A lysine on a loop of the target offers a positive charge at one side of the binding site, which otherwise spans a helix and nearby strands. The target is a winged helix-turn-helix transcriptional regulator from Methanomassiliicoccus, possibly just one domain of it, and the binder is a nanobody. Nothing here is measured in a lab: every structure and every effect comes from computational prediction.

Target sequence: MKDEEATNVLDIDHVFSILRYLECRSGEEVLASELRAVMPNYGRMMLIVGELEGKGLVEIRTETKPRKRYILSLTERGHVVARKLQALDDLIQSWQ

Starting nanobody: EVQLVESGGGLVQAGGSLRLSCVASGIEDGLLDMAWYRQPPGNERDWVATIHFSKISYADSVKGRFTVSRDNAKNTLYLQMNSLEPEDTATYYCWDDDRDIWGQGTLVTVSS

A model of the two together, with the target as the first chain:
């Protein structure tokens, strides 16, 4: 826990894949369970999502009806970060 | 089967400290949305604190004295209780909101 607070947010496991998935789904309702396509271990994935929420990049909305579900979205800062990461990835791909 | 087991309760003098643990067994997805409640003798169960992903909230009566923490490697939720008062005497319960299950409780008695 303490050592993780000093860790660069961009070094968090699967952070780019998670942010990219949410950015690609911007404007759509994204259930947390859908991120199994990005990272199969749901519990670990949601802990990472919680860290991103703590950094102000992801918002987690809880719905209780008809059953409890978590709905994920990017914050404005999350969108900015996701777009910049995508631009860097596009640059790397352009050299291939 | 998922089970929650609280421990760490006991008798302590006013002004003292205790740390409660809530160990979850049979879980795969971690402790994401959990809470502590307490039931004073002869009274209803009262909310104490909640941990929801990165956000922690406390009842006004315990704010500044109690601290919630979580160690998902051990599937354990903690409640650090400092500056205990006789009014904190209660059975303390952990609750898993995702699974809608309660622990059995651990008794805390604060003597004046």
């Amino acid at each position: 826990m303490k050592d993780e607070e000093a860790t660069n947010v961009l070094d968090i496991d699967h952070v780019f894949s998670i942010l990219r998935y949410l950015e690609c789904r911007s404007g759509e309702e994204v259930l947390a369970s859908e991120l199994r396509a990005v990272m199969p271990n749901y519990g670990r994935m949601m802990l990472i999502v919680g860290e991103l929420e703590g950094k102000g990049l992801v918002e987690i909305r809880t719905e209780t009806k008809p059953r409890k579900r978590y709905i994920l979205s990017l914050t404005e800062r999350g969108h900015v970060v996701a777009r910049k990461l995508q631009a860097l990835d596009d640059l790397i791909q352009s050299w291939q | 089967e998922v089970q929650l087991v609280e421990s760490g309760g006991g008798l302590v003098q006013a002004g003292g400290s205790l740390r409660l643990s809530c160990v979850a067994s049979g879980i795969e997805d971690g402790l994401l949305d959990m809470a502590w409640y307490r039931q004073p003798p002869g009274n209803e169960r009262d909310w104490v604190a909640t941990i929801h992903f990165s956000k922690i909230s406390y009842a006004d009566s315990v704010k500044g004295r109690f601290t919630v923490s979580r160690d998902n490697a051990k599937n354990t939720l903690y409640l650090q209780m400092n500056s205990l008062e006789p009014e904190d005497t209660a059975t303390y319960y952990c609750w898993d909101d995702d699974r809608d299950i309660w622990g059995q409780g651990t008794l805390v008695t604060v003597s004046s």

Numbering runs sequentially along each chain, without an antibody scheme. At the start, the nanobody's Asp33, Asp97 and Asp98 form salt bridges with that lysine, the target's Lys68. Its Leu32 and Phe53 lie against the target helix, while Ser54 and Lys55 engage the target's Glu53. All mutations are in the nanobody, and each mutant is built on and compared with the template, the best design so far.

What does Phe53→Tyr do in CDR2, where the phenyl ring rests against the target's Met46, Gly50, Ile60 and Tyr70? The modelled interaction gets weaker, and the template stays. The mutant has no reliable placement on the target, but a plausible reason is that the added hydroxyl suits this largely nonpolar patch poorly.

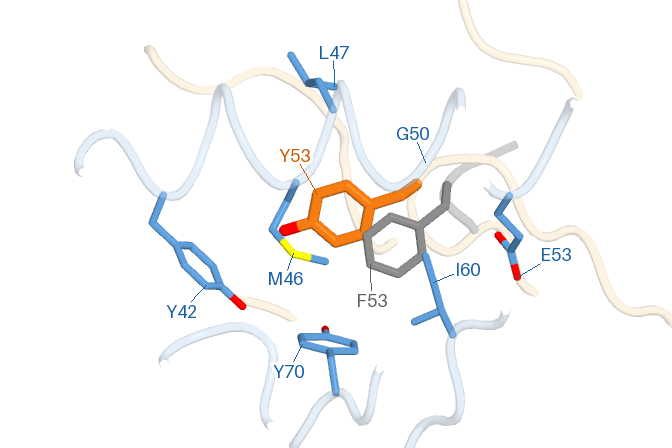
Phe53→Tyr near the target's Met46, Gly50, Ile60 and Tyr70, with the old side chain gray, the new one orange and target residues blue. Here and below, any dashes link polar atoms that lie close in one sampled model; the text goes by what most predictions agree on, which may be fewer bonds.

How do Asp29→Trp and Asp97→Trp fare together, when Asp29 in CDR1 touches the target's Tyr42 and Gly43, and Asp97 in CDR3 pairs with its Lys68? The combination is computed to be unfavorable and is dropped. No dependable complex emerges. Losing a salt bridge and adding bulky rings could both matter, but their effects cannot be separated.

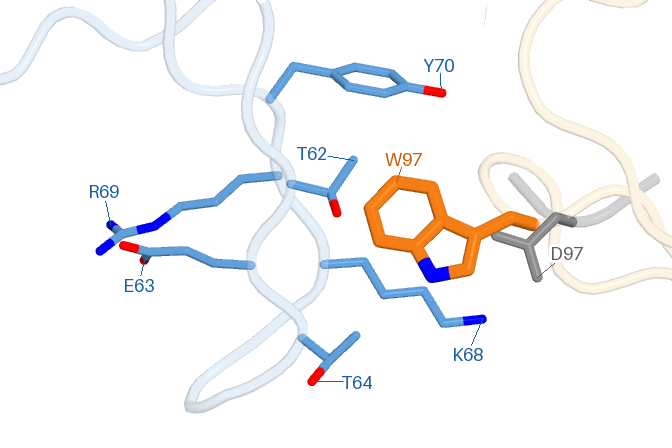
Asp97→Trp with the target's Thr62, Lys68 and Tyr70.

What follows from Phe53→Trp, which enlarges the ring lying on the target's Met46, Gly50, Ile60 and Tyr70? It is expected to reduce affinity, so phenylalanine remains. The binding position becomes uncertain; the indole may be too large for the space between helix and strands.

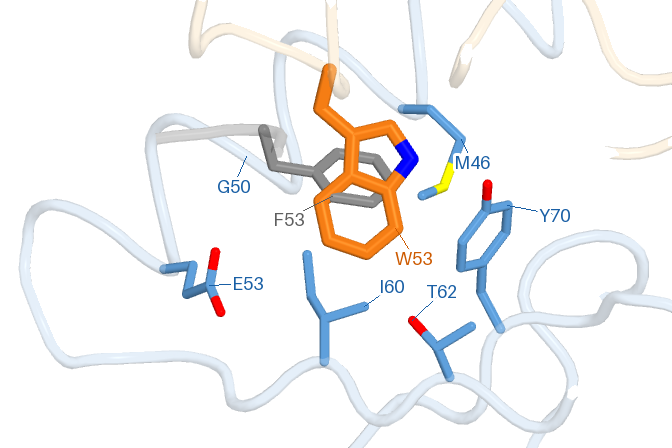
Phe53→Trp among the target's Met46, Gly50, Ile60 and Tyr70.

What is the effect of Asp97→Met, at a residue that forms a salt bridge with the target's Lys68? The modelled interaction weakens, and the mutation is discarded. There is no trustworthy arrangement to inspect, though neutral methionine cannot replace the attraction between a carboxylate and a lysine.

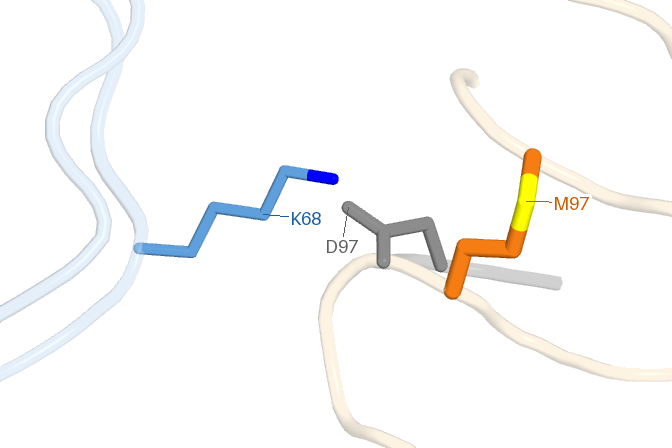
Asp97→Met beside the target's Lys68.

How does Leu32→Phe play out in CDR1, where leucine nestles against the target's Met46 and Leu47? It is expected to enhance affinity, and this mutant becomes the template. Phe32 keeps those partners and also reaches the target's Gly43. Glycine leaves the helix surface open, and a flat ring probably covers that area better than leucine does.

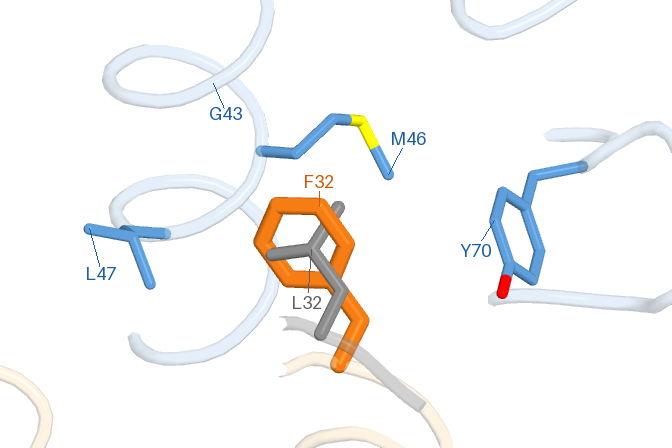
Leu32→Phe with the target's Gly43, Met46, Leu47 and Tyr70.

What happens with His52→Arg, replacing a CDR2 residue that hydrogen-bonds to the target's Thr62? The modelled interaction gets stronger, so Arg52 joins Phe32 in the template. The arginine only grazes the target's Glu53 and Thr62, and the nanobody's Lys55 stops resting against Glu53. A positive charge near that glutamate might help, but these contacts do not explain the gain.

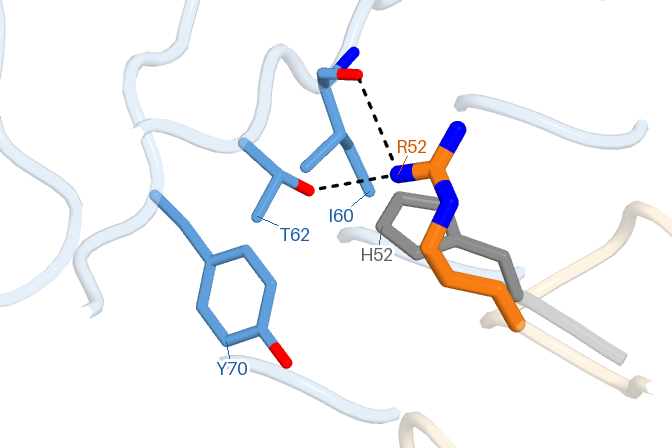
His52→Arg near the target's Ile60, Thr62 and Tyr70.

What comes of Ile56→Lys, at a CDR2 position with no persistent contact with the target? The change is computed to be about neutral and is not kept. Lys56 finds no lasting partner either, although the neighboring Lys55 returns to lie against the target's Glu53. Position 56 seems to sit outside the working interface.

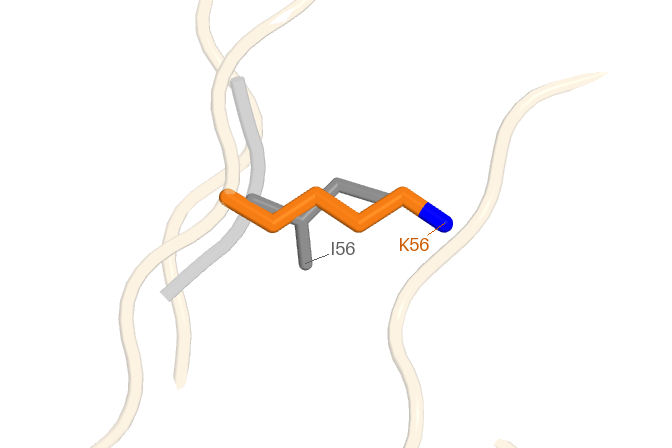
Ile56→Lys, with no target residue near enough to be drawn.

What do Asp29→Phe and Ser54→Ala do together, given that Asp29 touches the target's Gly43 and Ser54 hydrogen-bonds to its Glu53 through both side chain and backbone? They are expected to reduce affinity sharply, leaving the template unchanged. The nanobody no longer docks convincingly. Alanine lacks serine's bonding hydroxyl, but the new ring at position 29 could also be responsible.

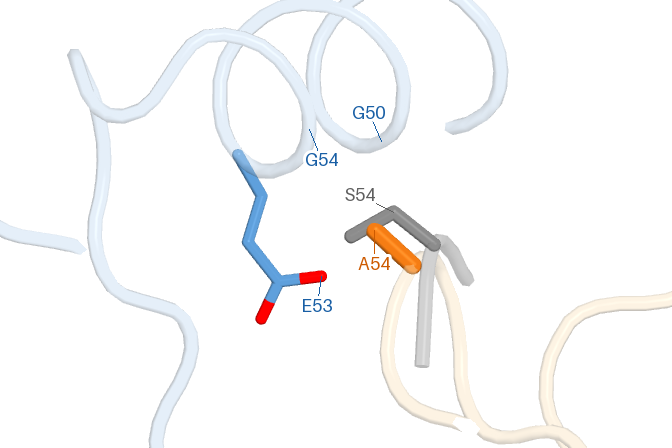
Ser54→Ala with the target's Gly50, Glu53 and Gly54.

How does Phe32→Arg fare, where the ring covers the target's Gly43, Met46 and Leu47? The modelled interaction becomes much weaker, and Phe32 stays. No reliable complex is predicted. Leucine and phenylalanine both settle on this greasy surface, whereas arginine would presumably bury a charge with nothing to balance it.

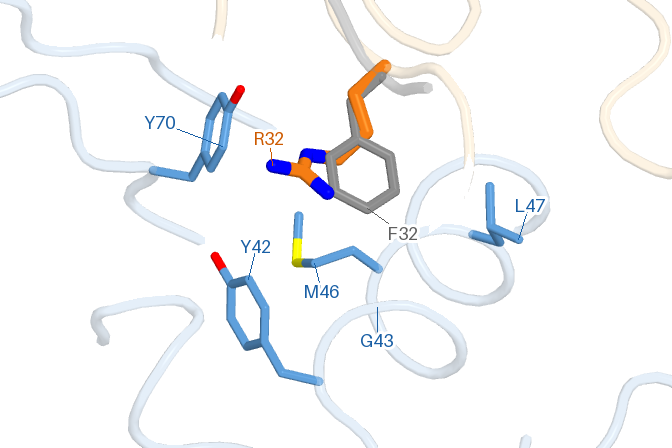
Phe32→Arg near the target's Tyr42, Gly43, Met46 and Leu47.

What is the result of Phe53→Ile, exchanging the ring on the target's Met46, Gly50, Ile60 and Tyr70 for a branched aliphatic group? It is computed to be strongly unfavorable and is set aside. Again the placement is uncertain. Together with the tyrosine and tryptophan mutants, this suggests that the patch needs phenylalanine's size and flat shape as well as its nonpolar character.

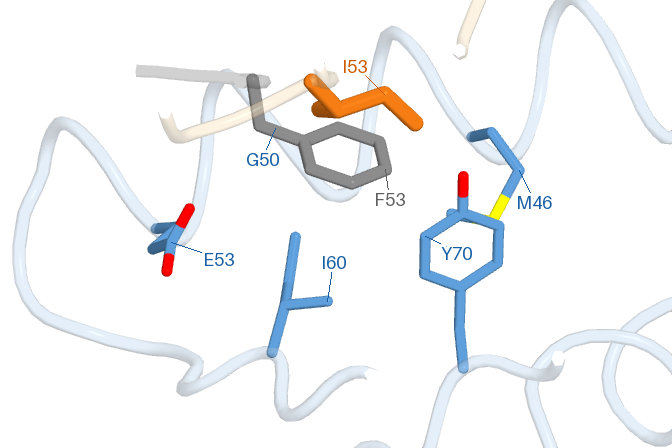
Phe53→Ile among the target's Met46, Gly50, Ile60 and Tyr70.

What does Asp97→Ser bring, in place of the aspartate paired with the target's Lys68? Affinity is expected to fall, so aspartate is retained. Ser97 does hydrogen-bond to Lys68, and the nanobody's Lys55 regains contact with the target's Glu53. A neutral hydrogen bond appears to be an incomplete substitute for the salt bridge.

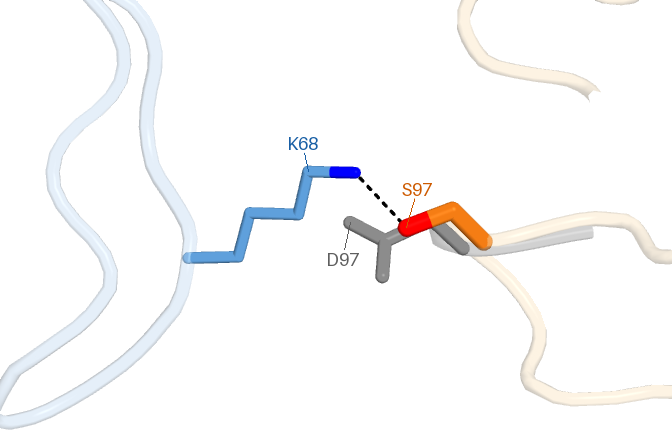
Asp97→Ser beside the target's Lys68.

How do Asp33→Glu and Asp100→Lys act together, when Asp33 in CDR1 forms a salt bridge with the target's Lys68 and Asp100 in CDR3 has no stable target contact? The modelled interaction gets much stronger, and both enter the template. Glu33 preserves the salt bridge, while Lys100 still has no steady partner. The nanobody's Phe32 trades the target's Gly43 for Tyr42 and Tyr70, and its Arg52 gains a salt bridge with the target's Glu53. The longer acid may let the loops settle differently, or the charge reversal may act indirectly; neither mutation can be credited alone.

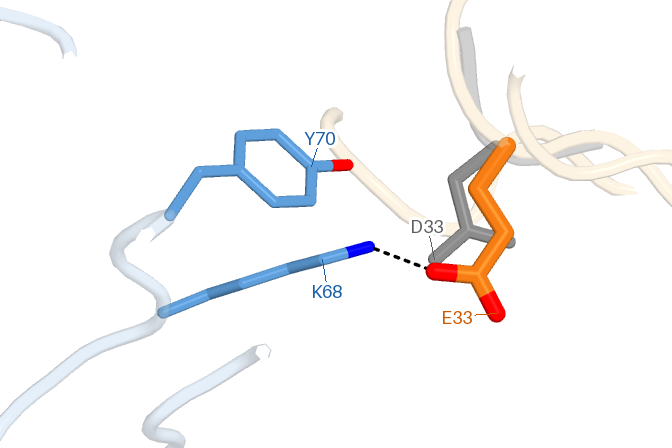
Asp33→Glu with the target's Lys68 and Tyr70.

What follows from Asp29→Glu with Asp97→Glu, where Asp29 now only brushes the target's Tyr42 and Gly43, and Asp97 pairs with its Lys68? The pair is computed to be highly unfavorable and is not carried forward. Glu29 makes only glancing contact with the target's Arg36, Tyr42 and Gly43, and Glu97 with its Lys68. The nanobody's Phe32 regains Gly43, but its Arg52 and Asp98 lose their packing against the target's Ile60 and Tyr70, respectively. The charges are unchanged, so side-chain length probably matters at one or both positions.

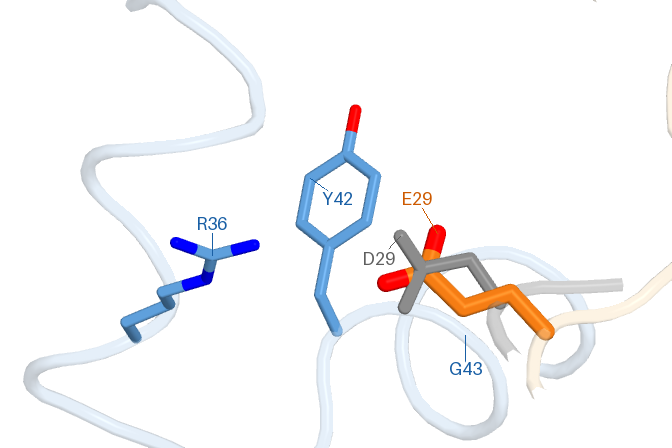
Asp29→Glu near the target's Arg36, Tyr42 and Gly43.

What happens with Leu31→Tyr and Ser54→Asn, when Leu31 in CDR1 has no lasting target contact and Ser54 hydrogen-bonds to the target's Glu53 and the backbone of its Gly54? A large drop in affinity is expected, and the template holds. Tyr31 also lacks a steady partner. Asn54 bonds to the target's Glu51 instead of serine's partners, and the nanobody's Phe32 picks up the target's Gly43. The lost serine bonds are a likely cause, though the tyrosine may contribute.

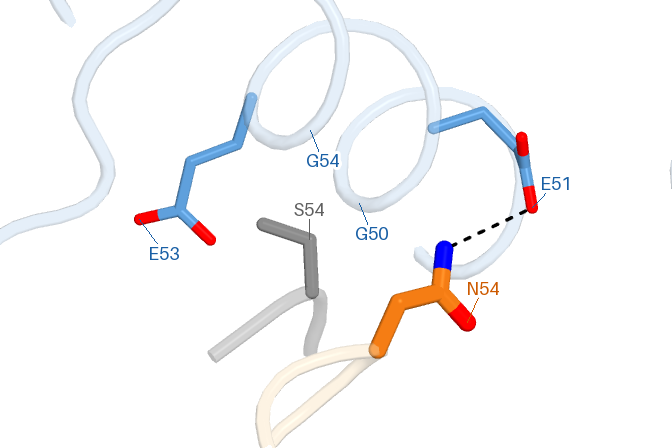
Ser54→Asn with the target's Gly50, Glu51, Glu53 and Gly54.

What does Phe53→Tyr do in the present template, where the ring still sits on the target's Met46, Gly50, Ile60 and Tyr70? The modelled interaction gets weaker, and Phe53 is kept. Tyr53 lies instead along the target's Leu47, Gly50 and Glu51. New contacts appear, including a salt bridge from the nanobody's Lys55 to the target's Glu53 and a hydrogen bond from its Glu33 to the target's Tyr70. However, Phe32 leaves the target's Tyr42, and the backbone hydrogen bonds involving Arg52 with the target's Ile60 and Ser54 with its Glu53 disappear. The hydroxyl seems to push the ring out of its niche, disturbing its neighbors.

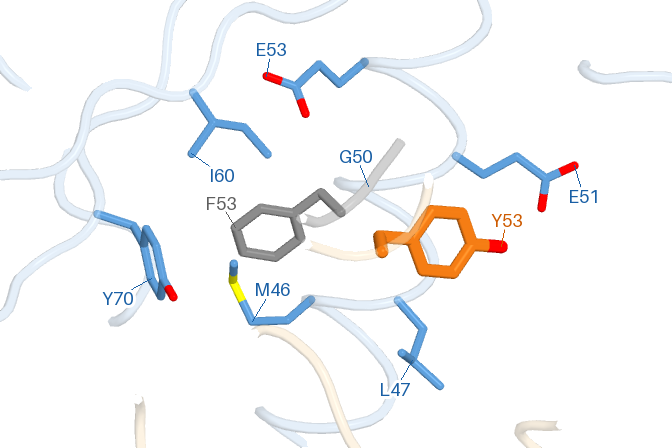
Phe53→Tyr with the target's Met46, Leu47, Gly50, Glu51, Ile60 and Tyr70.

How does Glu33→Pro turn out, at a residue that forms a salt bridge with the target's Lys68? It is computed to be very unfavorable, so Glu33 remains. The prediction yields no dependable arrangement. Proline removes the charge that both aspartate and glutamate supply, and it may also distort the backbone next to Phe32.

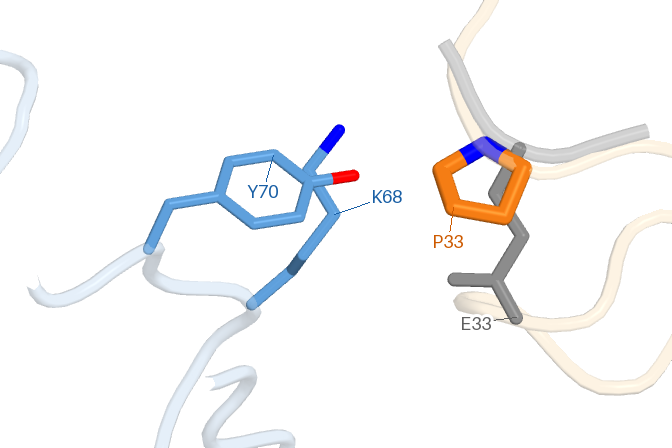
Glu33→Pro near the target's Lys68 and Tyr70.

What is the effect of Ser54→Thr, which adds a methyl group to the residue hydrogen-bonded to the target's Glu53 and Gly54? It is expected to reduce affinity and is left out. Thr54 merely skims the target's Gly50, Glu51 and Gly54, and the nanobody's Arg52 no longer leans on the target's Ile60. Although the hydroxyl survives, the branch probably hinders the close approach that serine's bonds require.

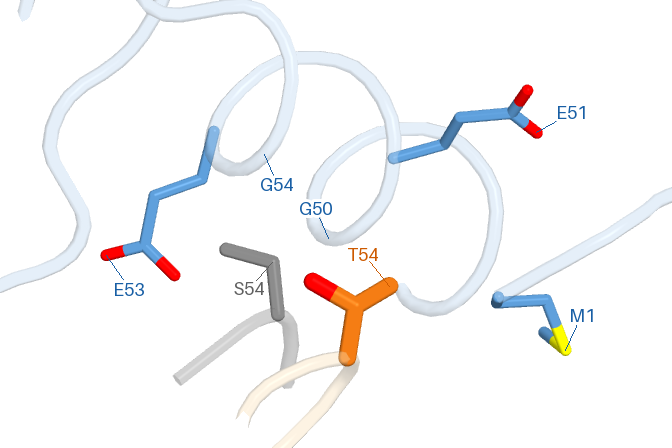
Ser54→Thr with the target's Gly50, Glu51, Glu53 and Gly54.

What comes of Asp97→Tyr, substituting an aromatic ring for the acid paired with the target's Lys68? The modelled interaction weakens greatly, and the template is unchanged. Tyr97 hardly reaches Lys68, and the nanobody's Arg52 loses its links to the target's Glu53 and Ile60. The nanobody's Glu33 gains contacts with the target's Tyr70, and its Lys55 forms a salt bridge with Glu53, but these apparently do not compensate. As the other substitutions here suggest, the position seems to need a short, negatively charged side chain.

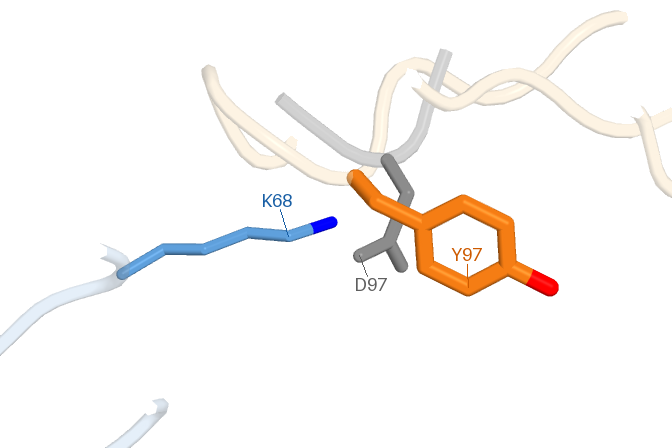
Asp97→Tyr beside the target's Lys68.

The best design overall carries Leu32→Phe, His52→Arg, Asp33→Glu and Asp100→Lys. Its modelled interaction is much stronger than that of the starting nanobody, though the interface is predicted with only moderate confidence.

Final nanobody: EVQLVESGGGLVQAGGSLRLSCVASGIEDGLFEMAWYRQPPGNERDWVATIRFSKISYADSVKGRFTVSRDNAKNTLYLQMNSLEPEDTATYYCWDDDRKIWGQGTLVTVSS

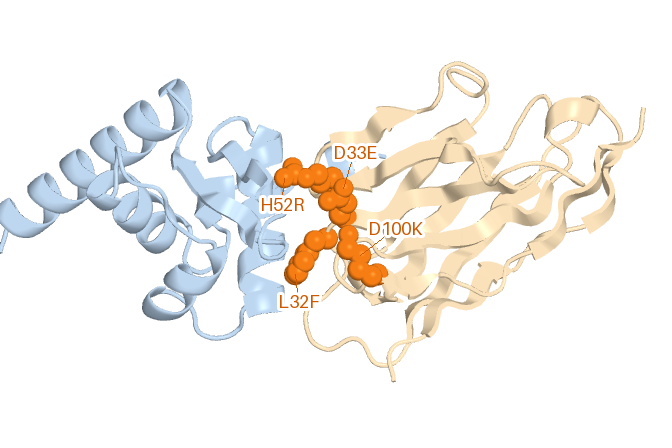
The whole final complex, with the target pale blue, the nanobody pale orange and the side chains that differ from the start as orange spheres.

For this target, the predictions favor a nonpolar core with closely fitted polar contacts around it. The nanobody's Phe32 covers the target's Tyr42, Met46 and Tyr70, and its Phe53 fits among Met46, Gly50, Ile60 and Tyr70. The target's Lys68 is best met by acids: Glu33, adopted together with Lys100, the short Asp97, and Asp98, which is never varied. Around the target's Glu53, the predictions favor arginine at nanobody position 52, which also reaches the target's Ile60 and Thr62, and a small, unbranched serine at 54. They argue against arginine at 32, proline at 33, a hydroxyl, larger ring or branched chain at 53, extra bulk at 54, and giving up the aspartate at 97.